# Nanobody swaps against a plasmid stabilization system protein

The target is a plasmid stabilization system protein from the Terrabacteria group.

Target sequence: MTFQVEITPIAEAQIEQAYRWYRERNPEFADRWFRGLMNTIATLQEKPQRCALAVEHEIFPEEVRQLLYGKAKNVYRVLFAIRDDTVYVLYVRHSSQAPLTLNDVEELRGGI

Starting nanobody, numbered sequentially along its chain: EVQLVESGGGLVQAGGSLRLSCAASGFTIKGDNAYWYRQAPGKEREWVAAIFWDDVTDYADSVKGRFTISRDNSKNTVYLQMNSLKPEDTAVYYCNVLNYRRGGTLRFYWGQGTQVTVSS

In silico complex, binder last:
């Protein structure tokens, strides 16, 4: 079965922030990094349930899974949920960042 | 409102060539990432080729040197030129494009597919 894949505004902003950081230092690497990330996210169109639950899955009201992208010091966690026939990429975070907390989610959504 | 329509599939002898087209409507493909996938009977859909926003291309090992992905922005169309076709290339070929939904969310859109059959 093939799934639809959607990247949420929060995840897109996180990807853009990382891309700009790389682009200021090494534009060629930044472009390769972005292309590889998009290809990796695209693999969630098939068998997204193959991915394990995220370490912080308990803070979410739904199953949140993670897909790792990259190597060495440039590993990212792609956090996503499966809702019916659609995968929603919710967050994209560098592996050195601590697992999300409820406060982090609140601040990222800009909620009160 | 966003549609991708593949065409150009058909029956071809081994060693032959076909050009697939993916016509986009409801958005412009300029600056988008576009992909070709294929699915043989009883198998999972597999990636074949990509053309990125900056026109860099990439290919699966099984098709390198035989297939070429390209884009014509004036026709809002992505192409897959398939040369030196083999029976194992027999599949339904799908166009896949990464574009914004209304409201600013990025999404992968699929076409309906076009059948390619390579006979020995």
């Amino acid at each position: 079965m093939t799934f639809q894949v959607e990247i949420t505004p929060i995840a897109e902003a996180q990807i853009e922030q990382a891309y700009r950081w790389y682009r200021e230092r090494n534009p060629e690497f930044a472009d390769r990094w972005f292309r590889g990330l998009m290809n990796t996210i695209a693999t969630l169109q098939e068998k997204p349930q193959r991915c394990a639950l995220a370490v912080e899955h308990e803070i979410f009201p739904e199953e949140v899974r993670q897909l790792l992208y990259g190597k060495a010091k440039n590993v990212y966690r792609v956090l996503f949920a499966i809702r019916d026939d659609t995968v929603y990429v919710l967050y994209v975070r560098h592996s050195s960042q601590a697992p999300l907390t409820l406060n982090d989610v609140e601040e990222l959504r800009g909620g009160i | 409102e966003v549609q991708l329509v593949e065409s150009g599939g058909g029956l071809v002898q081994a060693g032959g060539s076909l050009r697939l087209s993916c016509a986009a409507s409801g958005f412009t493909i300029k600056g988008d990432n576009a992909y070709w996938y294929r699915q043989a009977p009883g198998k999972e859909r597999e990636w074949v080729a990509a053309i990125f926003w900056d026109d860099v291309t990439d290919y699966a090992d099984s098709v390198k040197g035989r297939f070429t992905i390209s884009r014509d922005n004036s026709k809002n169309t992505v192409y897959l030129q398939m040369n030196s076709l083999k029976p194992e290339d027999t599949a339904v070929y799908y166009c896949n494009v990464l574009n914004y939904r209304r409201g600013g969310t990025l999404r992968f859109y699929w076409g309906q597919g076009t059948q390619v059959t390579v006979s020995s």

All structures and binding outcomes here are computed predictions, and none comes from a laboratory measurement.

## The CDR3 loop

Is the binder's L98→F mutant predicted to be a stronger binder? No, it is expected to bind about as well, so the starting nanobody remains the parent sequence. In CDR3, L98 rests against target M38, while phenylalanine reaches target I7 too. Binder Y100 meanwhile trades its packing on target E12 for a hydrogen bond to target E16, so the gains and losses may cancel.

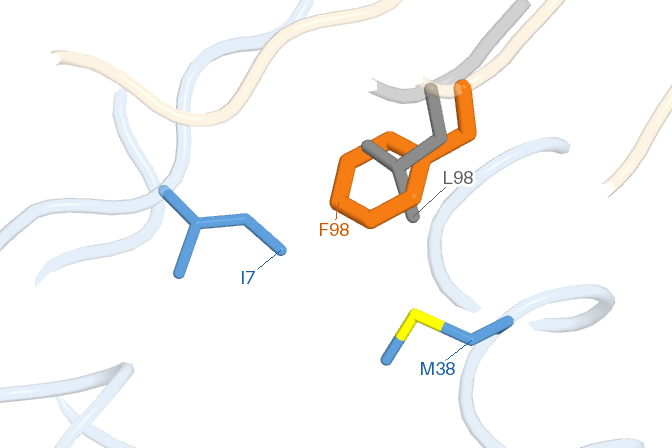
L98→F beside target I7 and M38, with the old side chain gray, the new one orange and target residues blue. In every panel, a dashed line is a polar contact in that particular model; the text goes by what most predictions agree on, which may be fewer bonds.

Does T105→S weaken or strengthen predicted binding? It strengthens it, and the swap joins the parent sequence. Threonine at this CDR3 position only leans on target E6, whereas serine also hydrogen-bonds to it and touches target T8 and P9. Shedding a methyl group may let the hydroxyl settle closer to the target's strand, although binder Y100 stops packing against target E12.

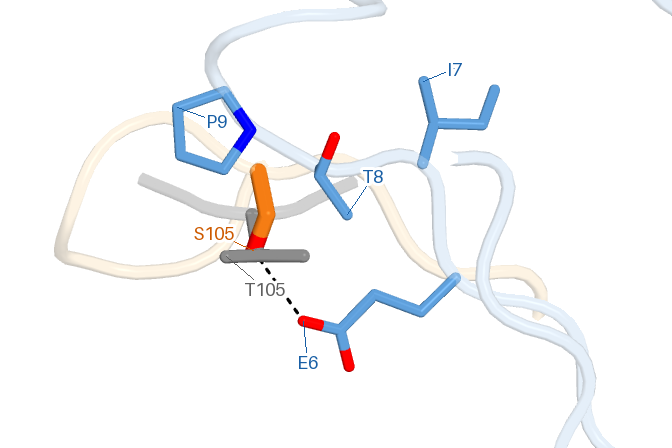
T105→S beside target E6, I7, T8 and P9.

## The loops facing the target's D31–N39 helix segment

What does F52→Y + W53→F do to predicted affinity? It raises it, and both CDR2 swaps are carried forward. Y52 keeps a ring against target R35 and N39 and adds a hydrogen bond to N39. The smaller F53 holds target D31 and F34 but lets go of R35. Binder Y35 and Y100 also gain hydrogen bonds, to target N39 and E12 respectively. The added polar pairing plausibly helps, but neither swap can be credited alone.

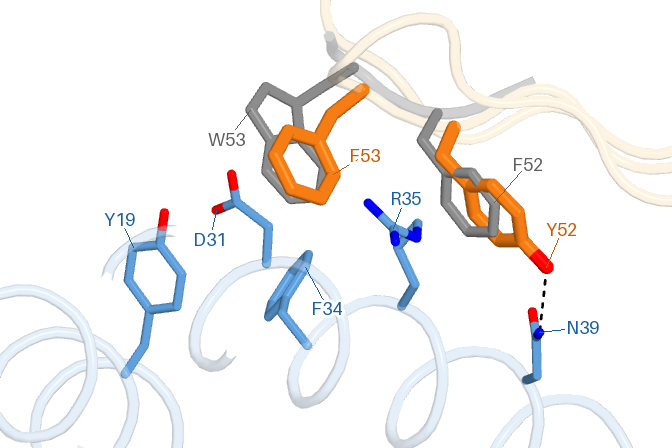
F52→Y + W53→F with target Y19, D31, F34, R35 and N39.

Is N33→F expected to let the binder engage the target more strongly? Yes, and this mutant becomes the parent sequence. Asparagine in CDR1 only grazes target F34 and M38, while phenylalanine sits against both and against target R35. Covering this largely hydrophobic patch with a ring probably outweighs the lost framework packing of binder E44 on target K47 and binder R45 on target T2.

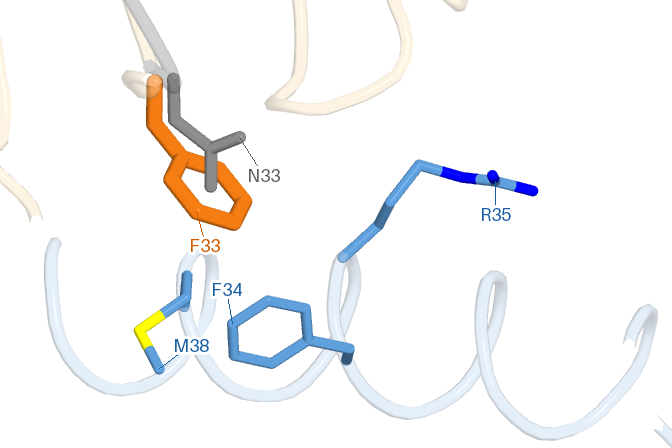
N33→F beside target F34, R35 and M38.

Is Y52→D + F53→H + L106→F a stronger binder in the model? No, it is predicted to be far weaker and is set aside. D52 forms a salt bridge with target R35 but loses target N39, and binder D54 gives up its own bridge to that arginine. H53 scarcely reaches the helix. In CDR3, F106 gains target M38 but loses the backbone hydrogen bond to target I7, while binder S105 parts from target E6. With both loops disturbed, the blame cannot be assigned to one swap.

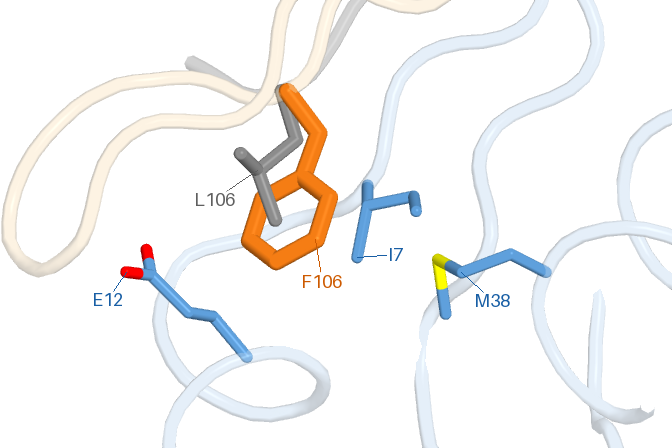
L106→F beside target I7, E12 and M38.

Does F33→L + Y100→G + R101→N weaken or strengthen modelled binding? Neither; it is about steady, and the parent sequence stays. L33 keeps only target M38, G100 gives up the tyrosine's contact with target F34, and binder F53, L98 and L106 each lose some packing. In return, N101 hydrogen-bonds to target E6, where arginine merely brushed target E12, and binder Y35 meets target A42. The contacts do not readily explain why so much lost packing costs so little.

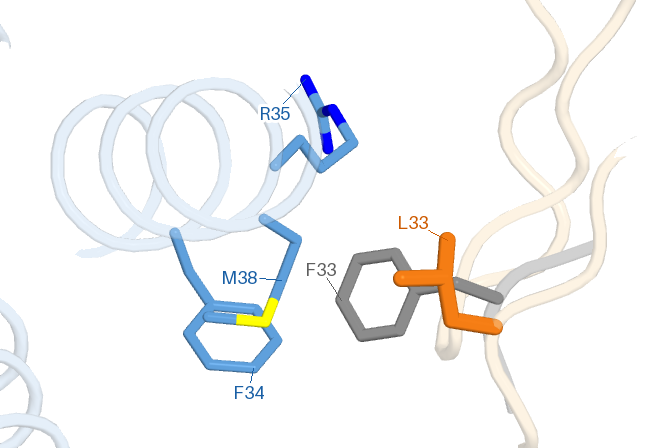
F33→L beside target F34, R35 and M38.

## CDR3 and the target's Q4–E12 stretch

What does A34→V + F53→W + L106→R do to computed affinity? It raises it, and all three swaps enter the parent sequence. R106 keeps leucine's backbone hydrogen bond with target I7, adds another bond to that backbone, reaches target P9 and forms a salt bridge with target E12. W53 touches the same residues as the parent's F53, and binder position 34 in CDR1 has no stable target contact either way. Binder Y100 gains target I7 and M38, and binder R107 packs against target E6 as S105 leaves it. Arginine's length and charge seem well suited here, though this mutant does not isolate them.

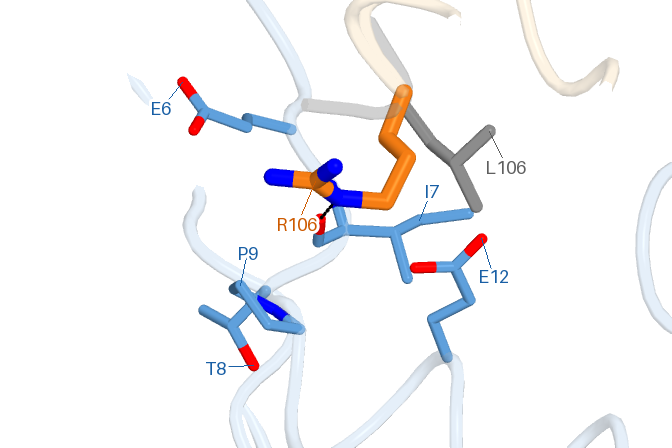
L106→R beside target E6, I7, T8, P9 and E12.

Will R106→Q let the modelled binder engage the target more strongly? No, less strongly, so arginine stays. Glutamine preserves the backbone pairing with target I7 and still lies against target I7 and E12, but the salt bridge, the extra hydrogen bond and the contact with target P9 disappear. A new bridge from binder R102 to target E16 does not make up for them. This single swap suggests that the arginine side chain itself contributes.

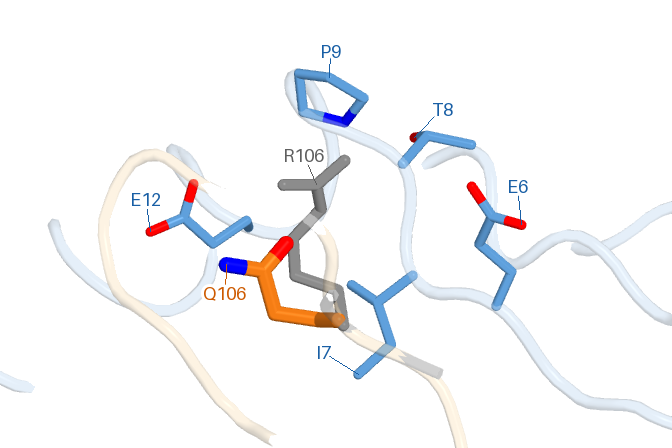
R106→Q beside target E6, I7, T8, P9 and E12.

Is Y52→K + D54→S + F108→L predicted to bind more strongly? No, far more weakly, and it is dropped. The model cannot place this mutant reliably, so only the old contacts offer clues. Lysine would put a positive charge beside target R35 just as serine removes that arginine's acidic partner. Leucine would also replace the CDR3 ring that covers target V5, I41, A42 and Q45. Any of these changes could matter.

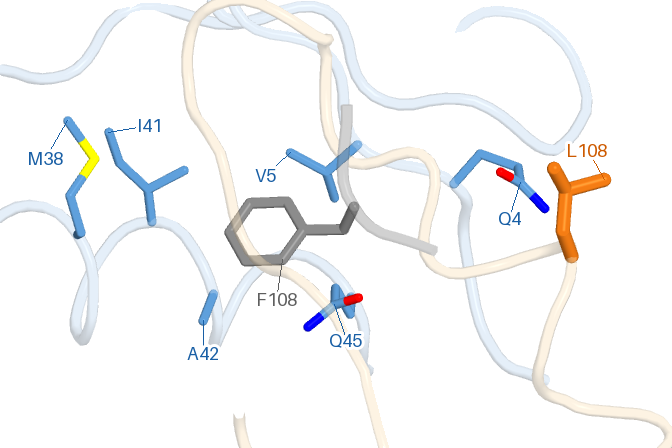
F108→L, laid onto the parent's pose, with target Q4, V5, M38, I41, A42 and Q45.

Does Y100→L weaken or strengthen predicted binding? It weakens it greatly, and tyrosine is retained. In this parent, Y100 spans target I7, E12, F34 and M38, of which leucine reaches only F34. Binder R106 also loses its extra hydrogen bond and its packing on target I7 and P9, despite gaining a bridge to target E16. Glycine is tolerated in the earlier triple swap, but there the tyrosine touches only target F34, so the ring's value probably depends on its surroundings.

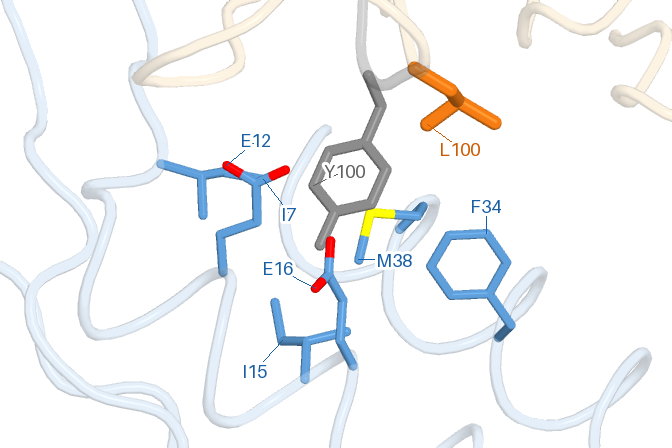
Y100→L among target I7, E12, I15, E16, F34 and M38.

What does R107→K do to predicted affinity? It leaves it essentially unchanged, and the parent sequence keeps arginine. Lysine still lies against target E6 but does not form arginine's salt bridge with it. That bridge therefore seems to add little, at least while a long, positive side chain remains nearby.

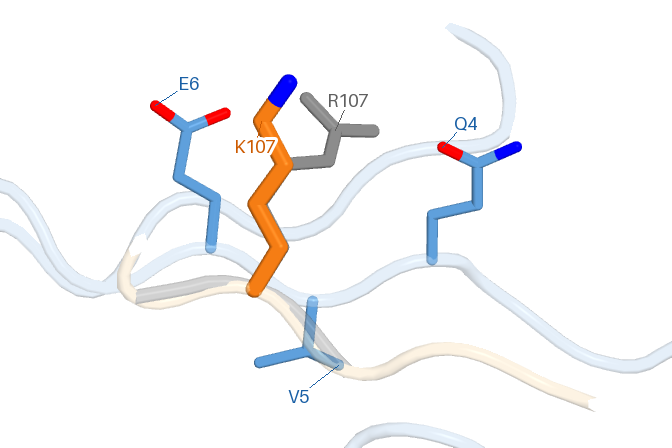
R107→K beside target Q4, V5 and E6.

## Around target A42 and Q45

Is N96→Y expected to let the binder engage the target more strongly? No, less strongly, and the swap is not kept. At the base of CDR3, N96 hydrogen-bonds to target Q45. Tyrosine instead bonds to the backbone of target A42 and presses against both residues, while target Q45 loses its packing with binder F108 and its hydrogen bond with binder W110. The bulky ring probably disrupts this network, and binder E44 also ends up near the like-charged target E46.

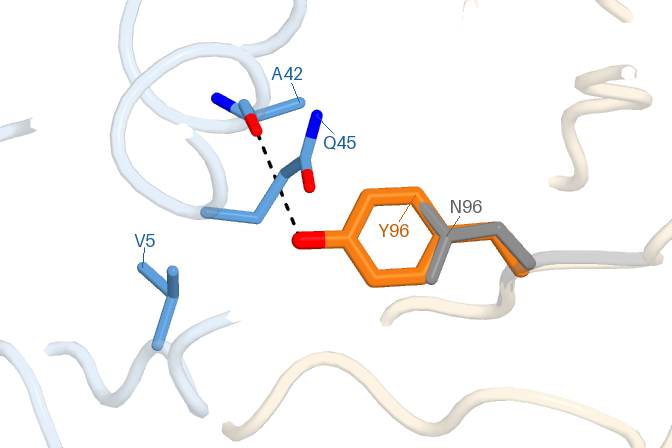
N96→Y beside target V5, A42 and Q45.

Is F33→H + Y35→S + F108→R a stronger binder in the model? No, it is predicted to be much weaker, and the parent sequence stands. No dependable bound structure emerges. In the parent, F33 and F108 cover largely hydrophobic surfaces, and Y35 in CDR1 hydrogen-bonds to target N39. Histidine and especially arginine may be too polar for those surfaces, and serine may be too short for that bond, but their effects cannot be separated.

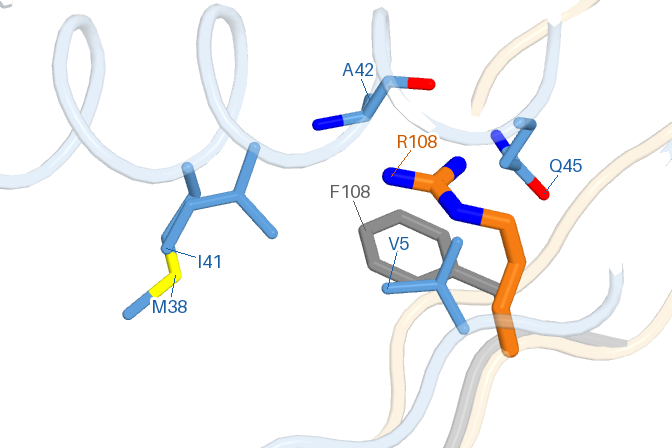
F108→R, laid onto the parent's pose, with target V5, M38, I41, A42 and Q45.

## Across the target's helix and strand

Does L98→I + Y100→A + R107→Q weaken or strengthen computed binding? It weakens it, so none of these swaps is kept. Neither I98 nor A100 holds a stable contact, whereas both parent residues meet target M38 and the tyrosine also covers target I7, E12 and F34. Q107 touches target E6 without a salt bridge, and binder R106 loses its extra hydrogen bond. Since lysine at 107 also lacks the bridge at no clear cost, lost packing is the likelier cause.

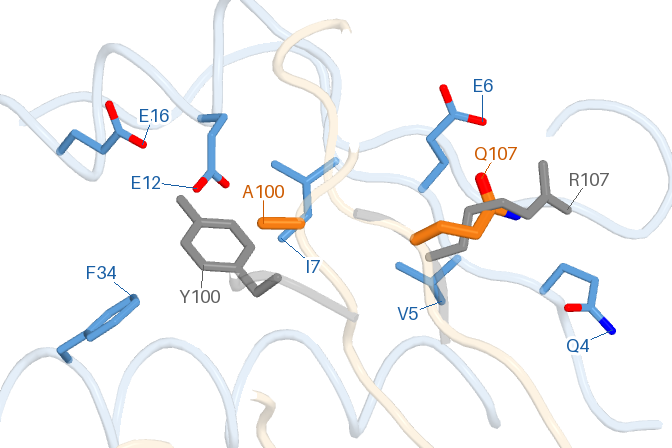
Y100→A + R107→Q with target Q4, V5, E6, I7, E12, E16 and F34.

What does F33→V + D54→H + R107→K do to predicted affinity? It lowers it sharply, and the mutant is discarded. Its position on the target is too uncertain for new contacts to be read. Valine is much smaller than the ring covering target F34 and M38, and histidine removes the negative charge paired with target R35. Because R107→K alone changes little, suspicion falls on the other swaps or on the combination.

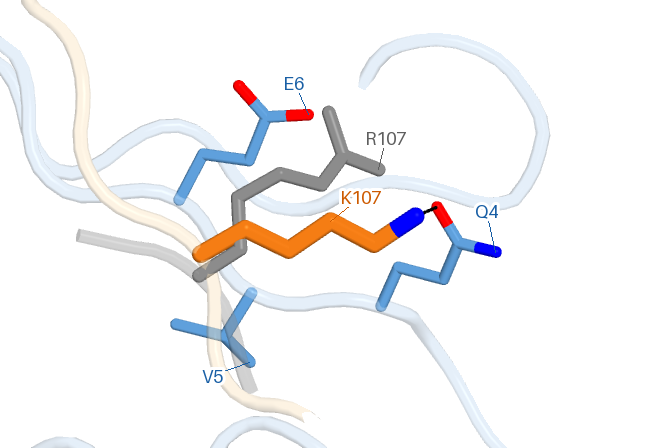
R107→K with target Q4, V5 and E6.

Will Y52→F + R107→F let the modelled binder engage the target more strongly? No, less strongly, and the parent sequence is unchanged. F52 still rests on target R35 and N39, and F107 on target E6, but the hydrogen bond to N39 and the salt bridge to E6 are gone. Packing alone seems a poorer match for these polar residues, though each swap's share is unknown.

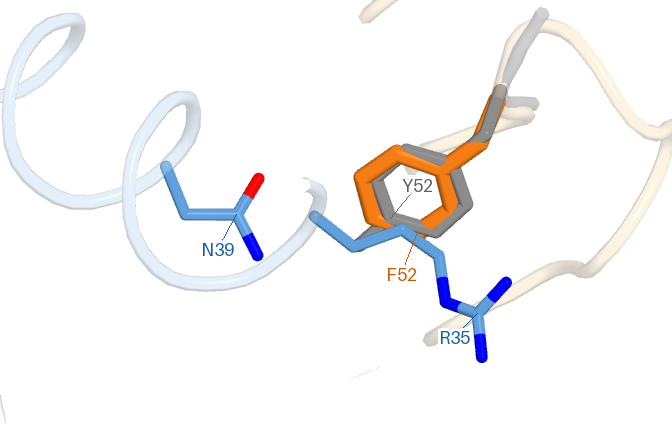
Y52→F beside target R35 and N39.

Is Y35→F + Y52→H predicted to be a stronger binder? No, it is far weaker in the model, and both tyrosines stay. Lacking a hydroxyl, binder F35 loses the hydrogen bond to target N39 and touches target A42 instead. H52 still bonds to target N39 but no longer packs against it. Binder L98 also shifts from target M38 to I7, and binder Y100 leaves target I7 and E12, suggesting that the two tyrosines together help seat CDR3.

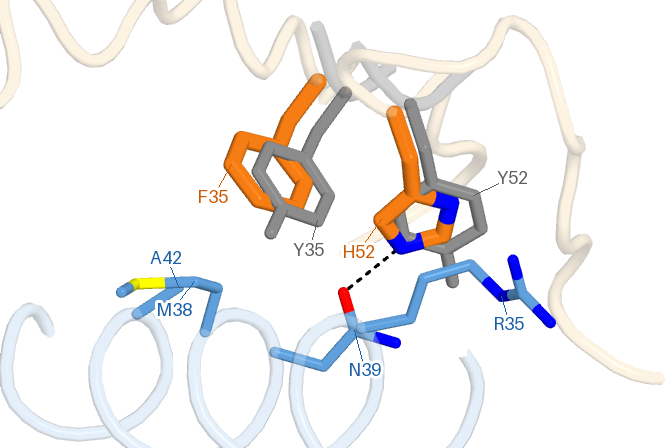
Y35→F + Y52→H with target R35, M38, N39 and A42.

Does L98→R weaken or strengthen predicted binding? It weakens it severely, and leucine remains. The model finds no trustworthy arrangement for the complex. Leucine lies against the hydrophobic target M38, and the larger phenylalanine is tolerated here in the starting nanobody, so the cost of burying a charge is a likelier explanation than size alone.

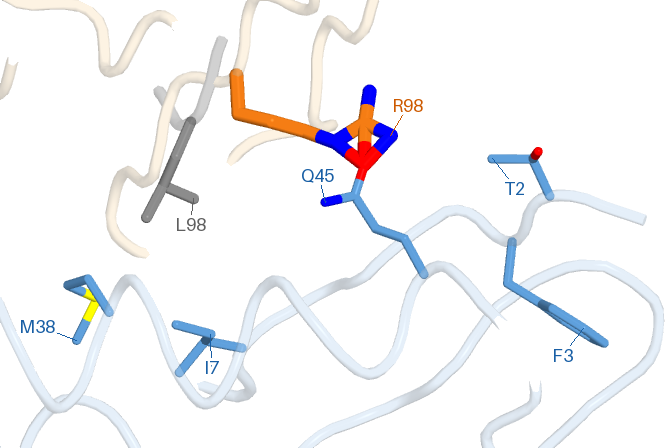
L98→R with target T2, F3, I7, M38 and Q45.

What does F33→L + Y52→D + R107→T do to computed affinity? It lowers it a great deal, and the parent sequence is kept. L33 retains target F34 and M38, while T107 exchanges the salt bridge with target E6 for hydrogen bonds to target Q4 and the V5 backbone. D52 bridges to target R35 but abandons N39, and binder W53, D54 and V56 all lose their hold on that arginine. Both mutants carrying D52 lose the D54 bridge, hinting that a second acid competes with the first, though neither tests it alone.

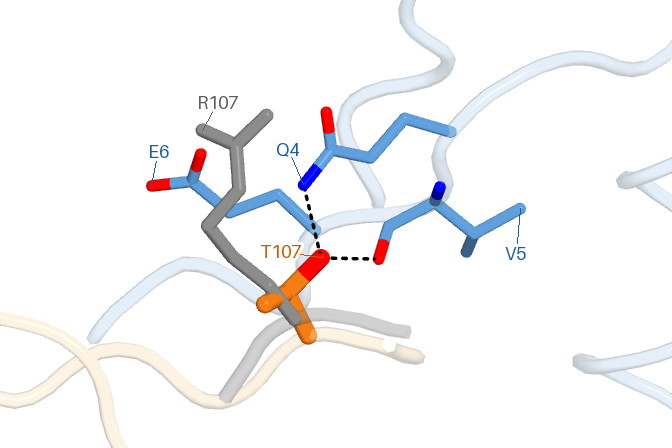
R107→T beside target Q4, V5 and E6.

## The whole interface

The best design carries N33→F + A34→V + F52→Y + T105→S + L106→R, with position 53 back at its original tryptophan. It is predicted to bind far better than the starting nanobody, and its interface is modelled with confidence.

Final sequence: EVQLVESGGGLVQAGGSLRLSCAASGFTIKGDFVYWYRQAPGKEREWVAAIYWDDVTDYADSVKGRFTISRDNSKNTVYLQMNSLKPEDTAVYYCNVLNYRRGGSRRFYWGQGTQVTVSS

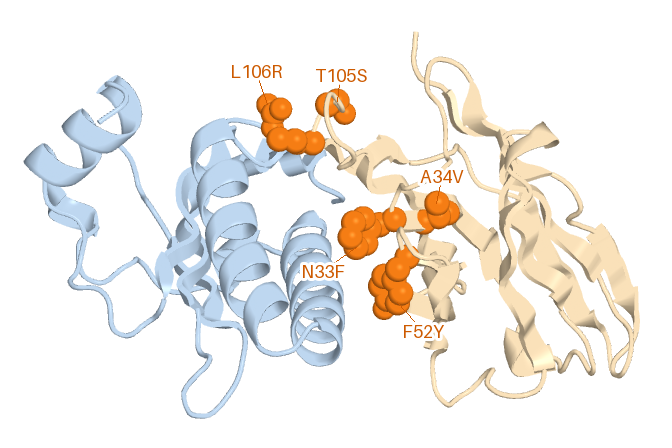
The final complex, with the target pale blue, the binder pale orange and side chains that differ from the start as orange spheres.

The predictions favor a binder that covers the hydrophobic surface between the target's strand and helix. Target F34 and M38 suit an aromatic ring at binder position 33, and M38 also takes a nonpolar residue at binder 98. Binder Y100 spans that patch and target I7. Binder F108 covers target V5, I41 and A42, and the backbones of binder 106 and 108 pair with the target's strand.

Around this core, the predictions favor matched polar partners. Binder R106 pairs with target E12, binder Y35 and Y52 hydrogen-bond to target N39, and the compact N96 joins W110 in holding target Q45. Target R35 is best surrounded by binder Y52, W53 and V56, with D54 as its only acidic partner. Binder 107 accepts arginine or lysine. Serine at 105 helps when introduced, but neither it nor binder V34 makes a steady contact in the final complex.

The predictions disfavor arginine at binder 98, a bulky ring at 96, glutamine in place of R106, and leucine at 100 once the tyrosine spans the core. Combinations that replace Y52 or F108 also fare poorly, although those swaps are never tested alone. A new hydrogen bond or salt bridge is not enough to raise predicted affinity when neighboring residues lose their own contacts in exchange.